Student: The target is the 16S rRNA (guanine(966)-N(2))-methyltransferase RsmD from Bacteroidota.

Target sequence: MRIISGQYKGKKIPVPPHFRARPTTDFAREALFNILTNHFNFRGVKVLDLFSGTGSIGYEFASRGAVKIDMIEIDKGYTDFIKKTAERLGFEQINVYHHDVFKLIPRLKDKYDIIFADPPYDLGRIPEIPGLIFNNNLPEKYGWFILEHGKNYDFSGYTHFKELRKYGSVHFSVFVLTPRSPLSRERGGLRG

Starting nanobody sequence: QVQLVESGGGLVQPGGSLRLSCAASGFILRDANTNWVRQPPGKGLEWVSGIHRFIIEPTYADSVEGRFTIIRDNDKKMVYLQMTSLKTEDTAVYYCAREDDDDPDPVEVGLLVEGQGTQVTVSS

A model of the two together, with the target as the first chain:
Amino acid sequence: MRIISGQYKGKKIPVPPHFRARPTTDFAREALFNILTNHFNFRGVKVLDLFSGTGSIGYEFASRGAVKIDMIEIDKGYTDFIKKTAERLGFEQINVYHHDVFKLIPRLKDKYDIIFADPPYDLGRIPEIPGLIFNNNLPEKYGWFILEHGKNYDFSGYTHFKELRKYGSVHFSVFVLTPRSPLSRERGGLRG
Amino acid sequence: QVQLVESGGGLVQPGGSLRLSCAASGFILRDANTNWVRQPPGKGLEWVSGIHRFIIEPTYADSVEGRFTIIRDNDKKMVYLQMTSLKTEDTAVYYCAREDDDDPDPVEVGLLVEGQGTQVTVSS
């Protein structure tokens, strides 16, 4: 895999050939970050990366200046690879959890500006993920949750759904806490 | 001590232009969400515009969009409100406010008004 932008732009990360993780294509990774760079300046951003695989999304966030990147992956081989890669590249902001996403999310105490999930497409529990994220209060007020999925899912009726972005067979559903304009109603208490 | 000091108000005719300034101290401006709010005569506070620490696009109230521009200068520790095509309805005391990071409300935005404001009067 190759880092697209930031401090480590163009850096190649060799992935062991026996790994069976679904590779995030350069196309899908570029598409995701095009969505994000139109909305976020990554300097100072806190990230949660779910179903991280070989960690390509997390390395990209680290290269672009995210200050905290928590990565959750159930496969020990992949988490060991991520730890070694982060150490080699000096990504001290990367924290890797060898854990089941569905079990760990209720125990997380932090809030995140960007939450990304790329579950296996055949995972039967994909429809549960948006509720898991928002019911455990993981997004910051202005944060985005982005779920990568195939064509056969439609999240447009979900609470917090904002929009769908399509890039061929790769779809991204975006969810936010405040579906209205940031100031479409009287603002909270002004104090002063 | 956190301080936000507004200046640049005055009397202008309708259709005129004015630039408000907000001098920030006691916090890192780059890391804060900063807003302009206003209080028209005899009315409550209303939100005008905001700029986020890492969301690229500023936001505007419908009543001012296309006429007002919020600008942040992190190096000078200043936030500006460039106002054009002013209307009599824009007459108000204008305040610079930062977002209350300790607000327990999960979805609503609490704004901290800490300065005395600057008067803008749009009159023939």

Tutor: The structures and binding effects here are all computed, and would need confirming by experiment.

Student: Numbering sequentially along each chain, what's the verdict on the binder substitution Leu111Phe?

Tutor: Unfavourable, with weaker predicted binding. Leu111 has no consistent contact with the target, and the phenylalanine design cannot be placed reliably, so the contacts offer no explanation. The starting design remains the parent, the best so far, on which each substitution is made.

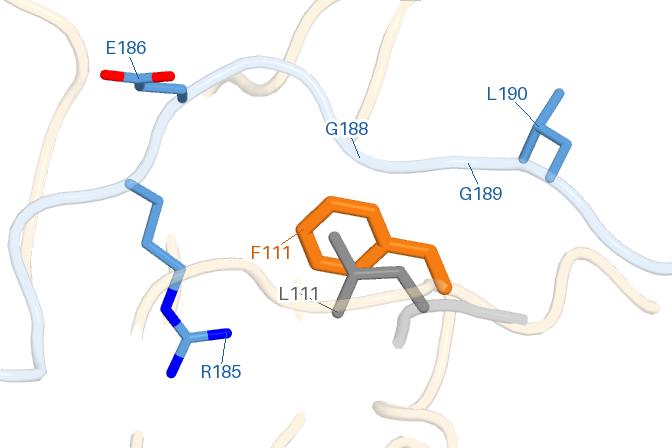
Leu111Phe, with the old side chain gray, the new one orange, and target residues including Arg185, Glu186 and Leu190 blue. Dashes in these pictures mark polar contacts in a single prediction; some don't hold up in repeat predictions, and the text doesn't count them.

Student: Would Gly110Arg make a stronger or weaker binder?

Tutor: Stronger, by prediction, and it is carried forward. The glycine has no regular partner, whereas the arginine lies against target Arg191 despite their shared positive charge. The binder also repositions: its Val107 gains packing and a backbone hydrogen bond with target Arg180, and its Leu111 meets target Pro182, while its Trp47 leaves target Leu183. The added contacts may outweigh both that loss and the repulsion.

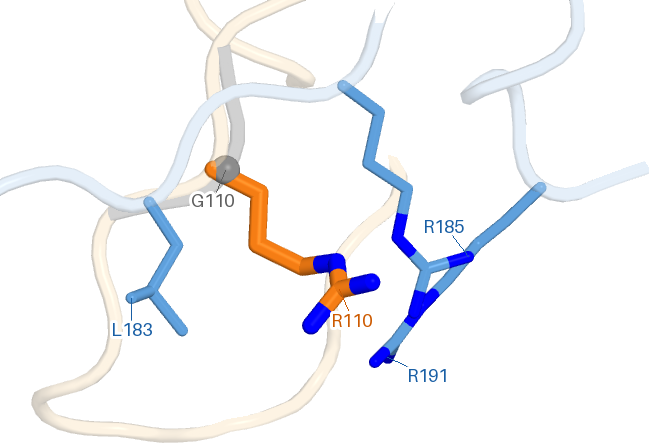
Gly110Arg, with target Leu183, Arg185 and Arg191.

Student: How does binding shift, if at all, with Asp105Ala?

Tutor: It is predicted to shift downward. Asp105 has a backbone hydrogen bond with target Lys141, which alanine only brushes, and binder Val107 stops packing against target Arg180. The aspartate may help hold this binder loop in position.

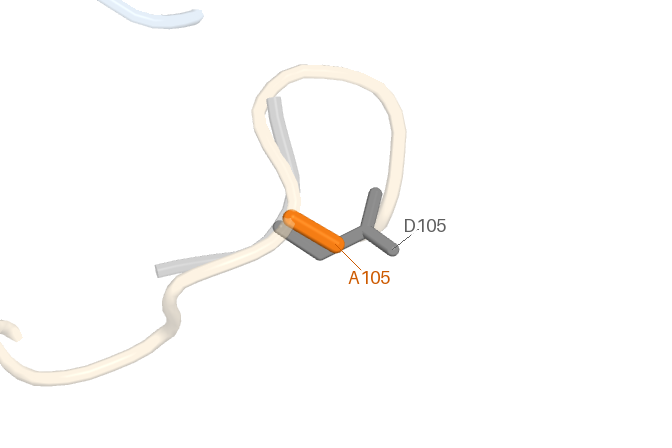
Asp105Ala, with no target residue near enough to draw.

Student: Is the Glu99Gln design a better binder than the parent?

Tutor: No, it's predicted to be far poorer. Glu99 hydrogen-bonds to target Tyr142 and rests against it, while the glutamine design has no dependable binding arrangement. Glutamine is about the same size but neutral, which suggests that the negative charge, or the carboxylate's way of accepting hydrogen bonds, matters here.

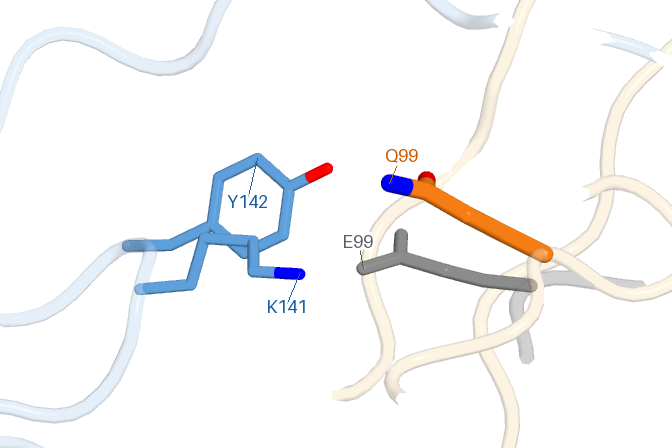
Glu99Gln, with target Lys141 and Tyr142.

Student: What's the verdict on Pro106Asp?

Tutor: Unfavourable, with much weaker computed binding. Pro106 only grazes target Lys141 and Leu177, yet with aspartate the binder's placement becomes uncertain. Proline restricts the backbone, so it may shape the loop for its neighbours, though the added charge could also be responsible.

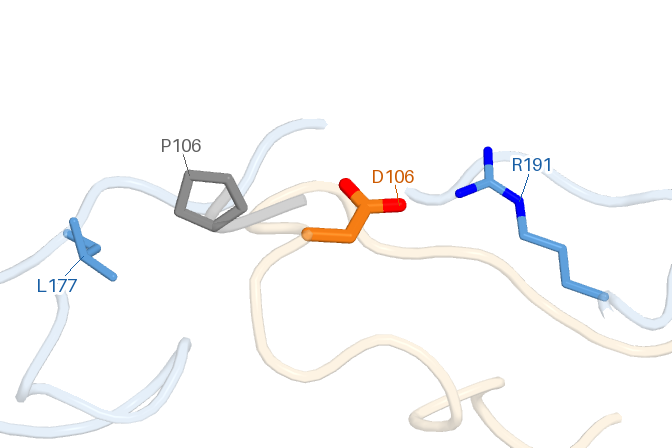
Pro106Asp, with target Leu177 and Arg191.

Student: With Asp103Asn, would you call the result stronger or weaker?

Tutor: Stronger, as modelled, so it joins Gly110Arg in the parent. Aspartate lightly touches target Lys141 and Arg191, and asparagine keeps only the faint contact with Lys141. These contacts don't explain why removing a negative charge helps.

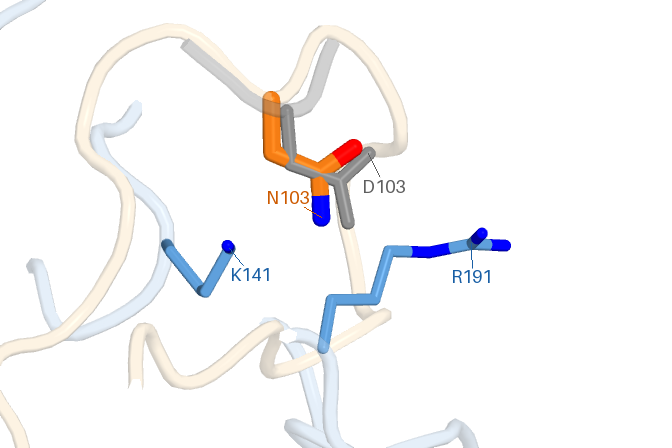
Asp103Asn, with target Lys141 and Arg191.

Student: How does binding shift with Leu111Phe on this parent?

Tutor: Predicted binding hardly shifts, and leucine stays. Leu111 now skims target Pro182, while the larger ring lies against target Leu183 and Leu190. Binder Val37 and Val107 gain packing with target Leu183 and Leu177 respectively, and binder Val109 gains a backbone hydrogen bond with target Arg180, but binder Trp47 loses target Pro182. Extra contacts need not improve a design. And since this substitution hurts the starting design, its effect evidently depends on the parent.

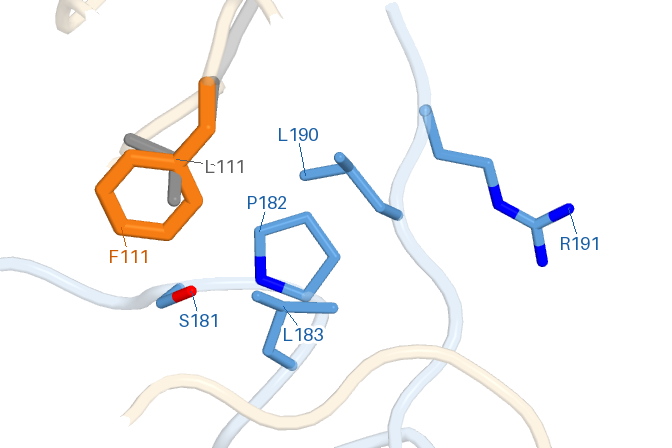
Leu111Phe, with target residues including Pro182, Leu183 and Leu190.

Student: Does the Ile56Leu design bind better than the parent?

Tutor: No, it's expected to bind more weakly. Both residues form a backbone hydrogen bond with target His39 and sit against His39 and Phe40, and leucine also reaches target Asn41. No lost contact accounts for the result. Perhaps isoleucine, which branches nearer the backbone, fits this surface better.

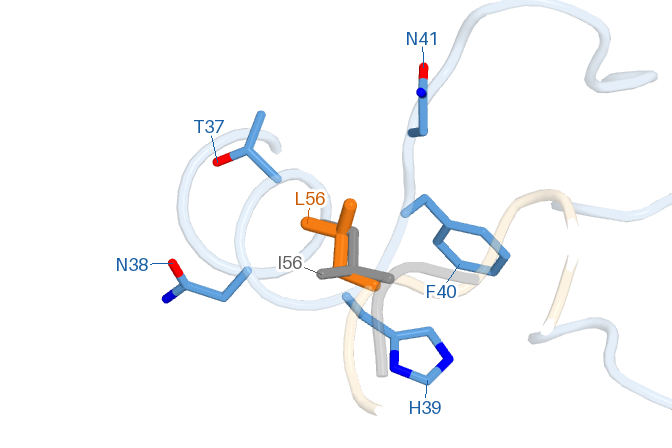
Ile56Leu, with target residues including His39, Phe40 and Asn41.

Student: What's the verdict on Thr34Met?

Tutor: Neutral. Computed binding is about the same, and threonine stays. Neither the small polar side chain nor the longer, greasier one steadily engages the target.

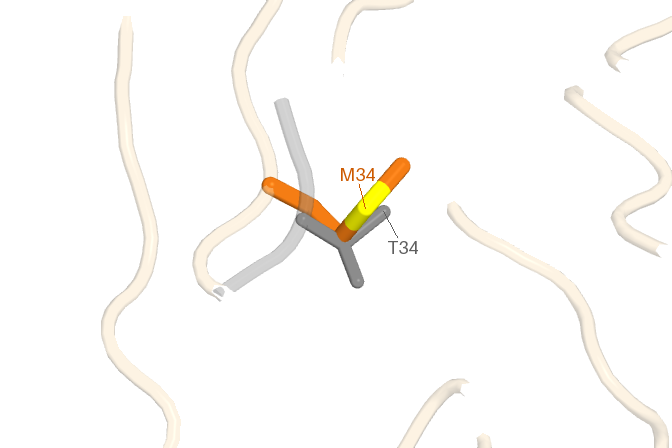
Thr34Met, with no target residue near enough to draw.

Student: Would Glu108Asp give a stronger or weaker binder?

Tutor: Far weaker, by prediction. Both residues make a backbone hydrogen bond with target Lys141, so that contact doesn't explain the drop. Aspartate keeps the charge but is one carbon shorter, which suggests that reach or backbone preference matters here.

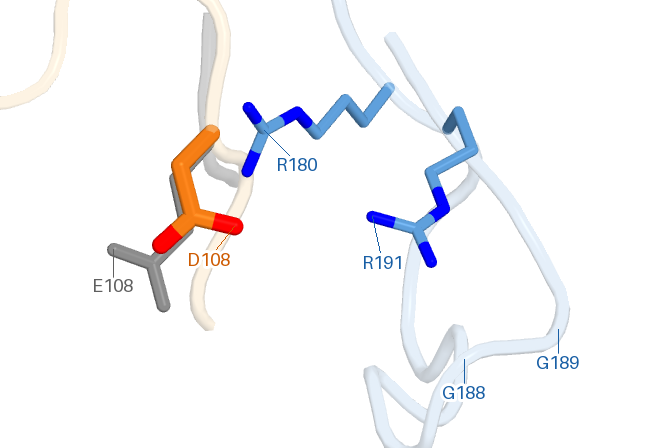
Glu108Asp, with target Arg180, Gly188, Gly189 and Arg191.

Student: Which way, if either, does Asp105Gln move binding?

Tutor: Downward, as modelled. In the current parent, Asp105 forms a salt bridge with target Arg180. Glutamine is longer and uncharged, and makes only glancing contact with target Lys141, so losing the charge pair is a likely cost.

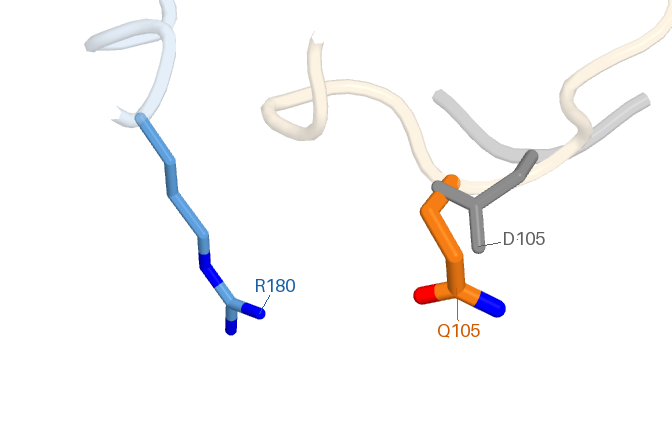
Asp105Gln, with target Arg180.

Student: Is the Arg53Ala design better than the parent?

Tutor: No, its predicted binding is poorer. Arg53 forms a salt bridge with target Asp113, whereas alanine has no lasting contact. The binder also moves, with its Ile55 gaining target Phe40 and its Val107 losing target Thr178. The cost could come from the missing bridge, the movement or both.

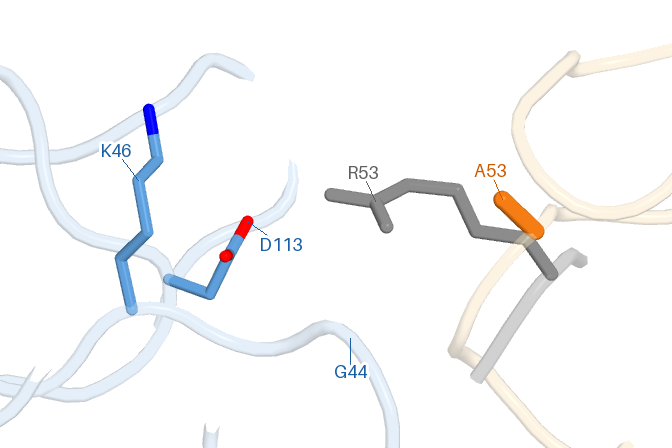
Arg53Ala, with target Gly44, Lys46 and Asp113.

Student: What's the verdict on His52Leu?

Tutor: Favourable: predicted binding improves, and this becomes the parent. Both residues lie against target Tyr142, and nonpolar leucine may suit that ring better. Binder Ile55 also trades target Tyr142 for Phe40. The salt bridge between binder Arg53 and target Asp113 disappears, so it seems dispensable in this design.

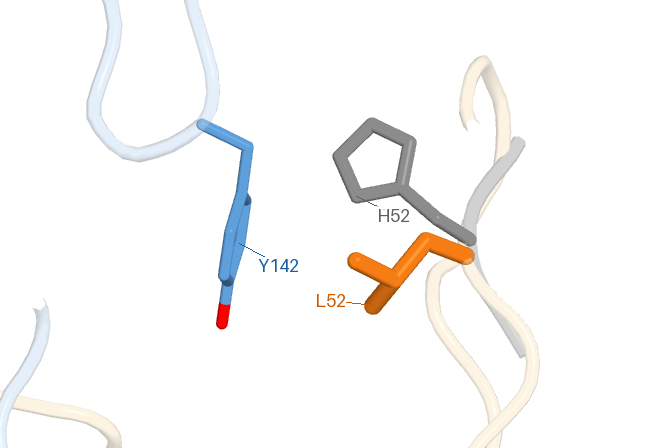
His52Leu, with target Tyr142.

Student: If Asp105Ser were made, would the binder be stronger or weaker?

Tutor: Much weaker, by prediction. Asp105 pairs with the positive charge of target Arg180, and with serine no trustworthy complex emerges. Alanine, glutamine and serine all remove the charge and all fare worse, which suggests that neither small size nor polarity can replace the carboxylate.

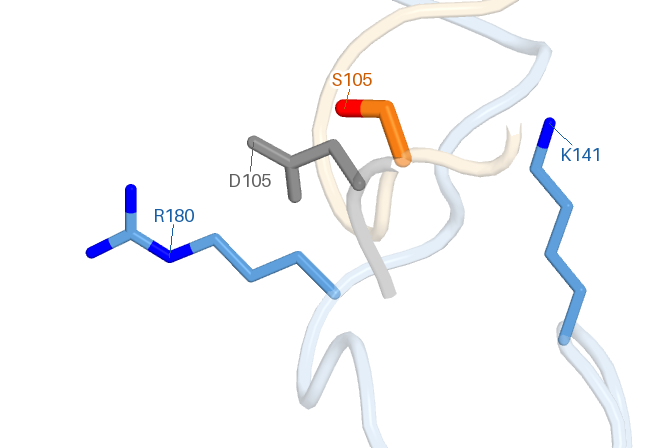
Asp105Ser, with target Lys141 and Arg180.

Student: How does binding respond to Leu111His?

Tutor: It falls steeply in the prediction. Leu111 now rests against target Pro182 and shares a backbone hydrogen bond with target Gly189, while the histidine design cannot be positioned with confidence. A more polar ring may be a poor match for proline's nonpolar surface.

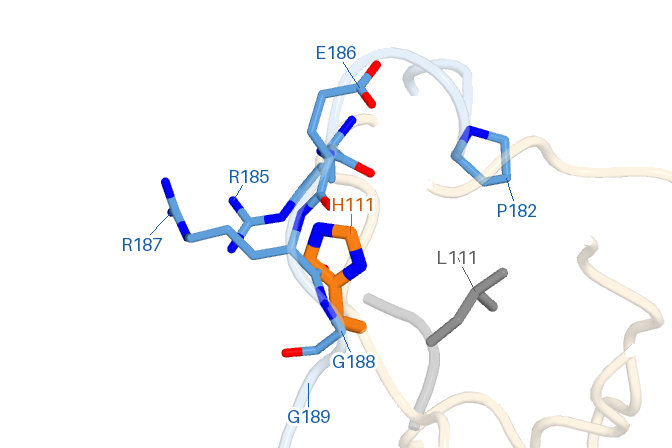
Leu111His, with target residues including Pro182, Arg185 and Gly189.

Student: Does Arg98Ser give a better binder than the parent?

Tutor: No, it's computed to be far poorer. Arg98 has no steady partner on the target, yet the serine design lacks a reliable bound position. Interface contacts don't explain this. The arginine may support the nanobody's own structure at the base of its long binding loop.

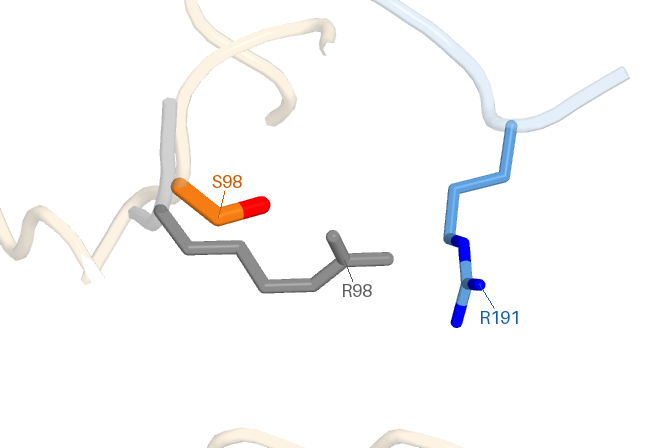
Arg98Ser, with target Arg191.

Student: What's the verdict on Ile56Ser?

Tutor: Unfavourable, with much weaker predicted binding. Ile56 nestles against target His39 and Phe40 and hydrogen-bonds to the His39 backbone, whereas with serine the binding arrangement is unresolved. Serine is probably too small and polar to supply that packing. Since leucine also falls short, both nonpolar bulk and shape appear to count.

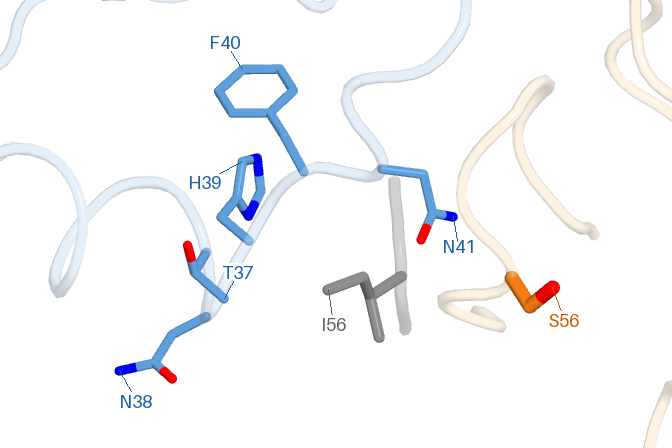
Ile56Ser, with target residues including His39, Phe40 and Asn41.

Student: Which design is best overall?

Tutor: The one carrying Gly110Arg, Asp103Asn and His52Leu. It is predicted to bind far better than the start, with moderate confidence in the modelled interface.

Its sequence is: QVQLVESGGGLVQPGGSLRLSCAASGFILRDANTNWVRQPPGKGLEWVSGILRFIIEPTYADSVEGRFTIIRDNDKKMVYLQMTSLKTEDTAVYYCAREDDDNPDPVEVRLLVEGQGTQVTVSS

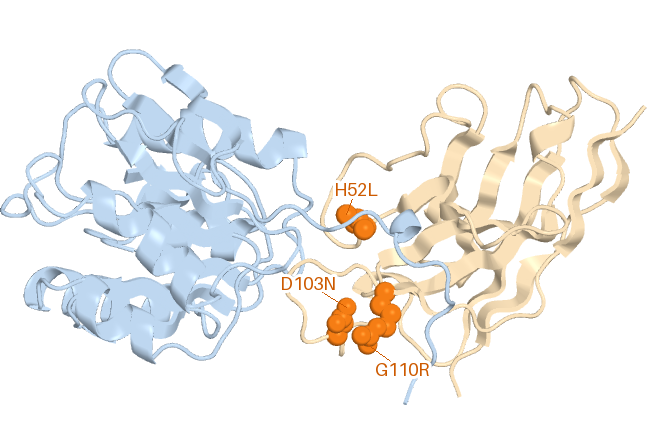
The final complex, with the target pale blue, the binder pale orange and the side chains that differ from the start as orange spheres.

Student: What does this target want from a binder?

Tutor: Around target His39, Phe40 and Val45, the predictions favour nonpolar side chains, supplied by binder Phe54, Ile55 and Ile56, together with backbone hydrogen bonds to target His39 and Asn41. Of those binder residues, only Ile56 is tested by substitution. Against target Tyr142, they favour leucine at binder position 52 and glutamate at 99, which in the final design also forms a salt bridge with target Lys141.

Along the target's arginine-rich tail, they favour acids of suitable length: binder Asp105 for target Arg180 and binder Glu108 for target Arg185. Binder Val107, Val109 and Leu111 add nonpolar packing between target Thr178 and Pro182. Charge matching alone is an incomplete guide, since the binder does better with arginine than glycine at 110, and with asparagine than aspartate at 103.

Within the binder, the predictions argue against neutralising 99 or 105, shortening 108, or putting polar residues at 56 or 111. They also favour keeping Arg53, Arg98 and Pro106, even though these show little direct contact with the target in the final design.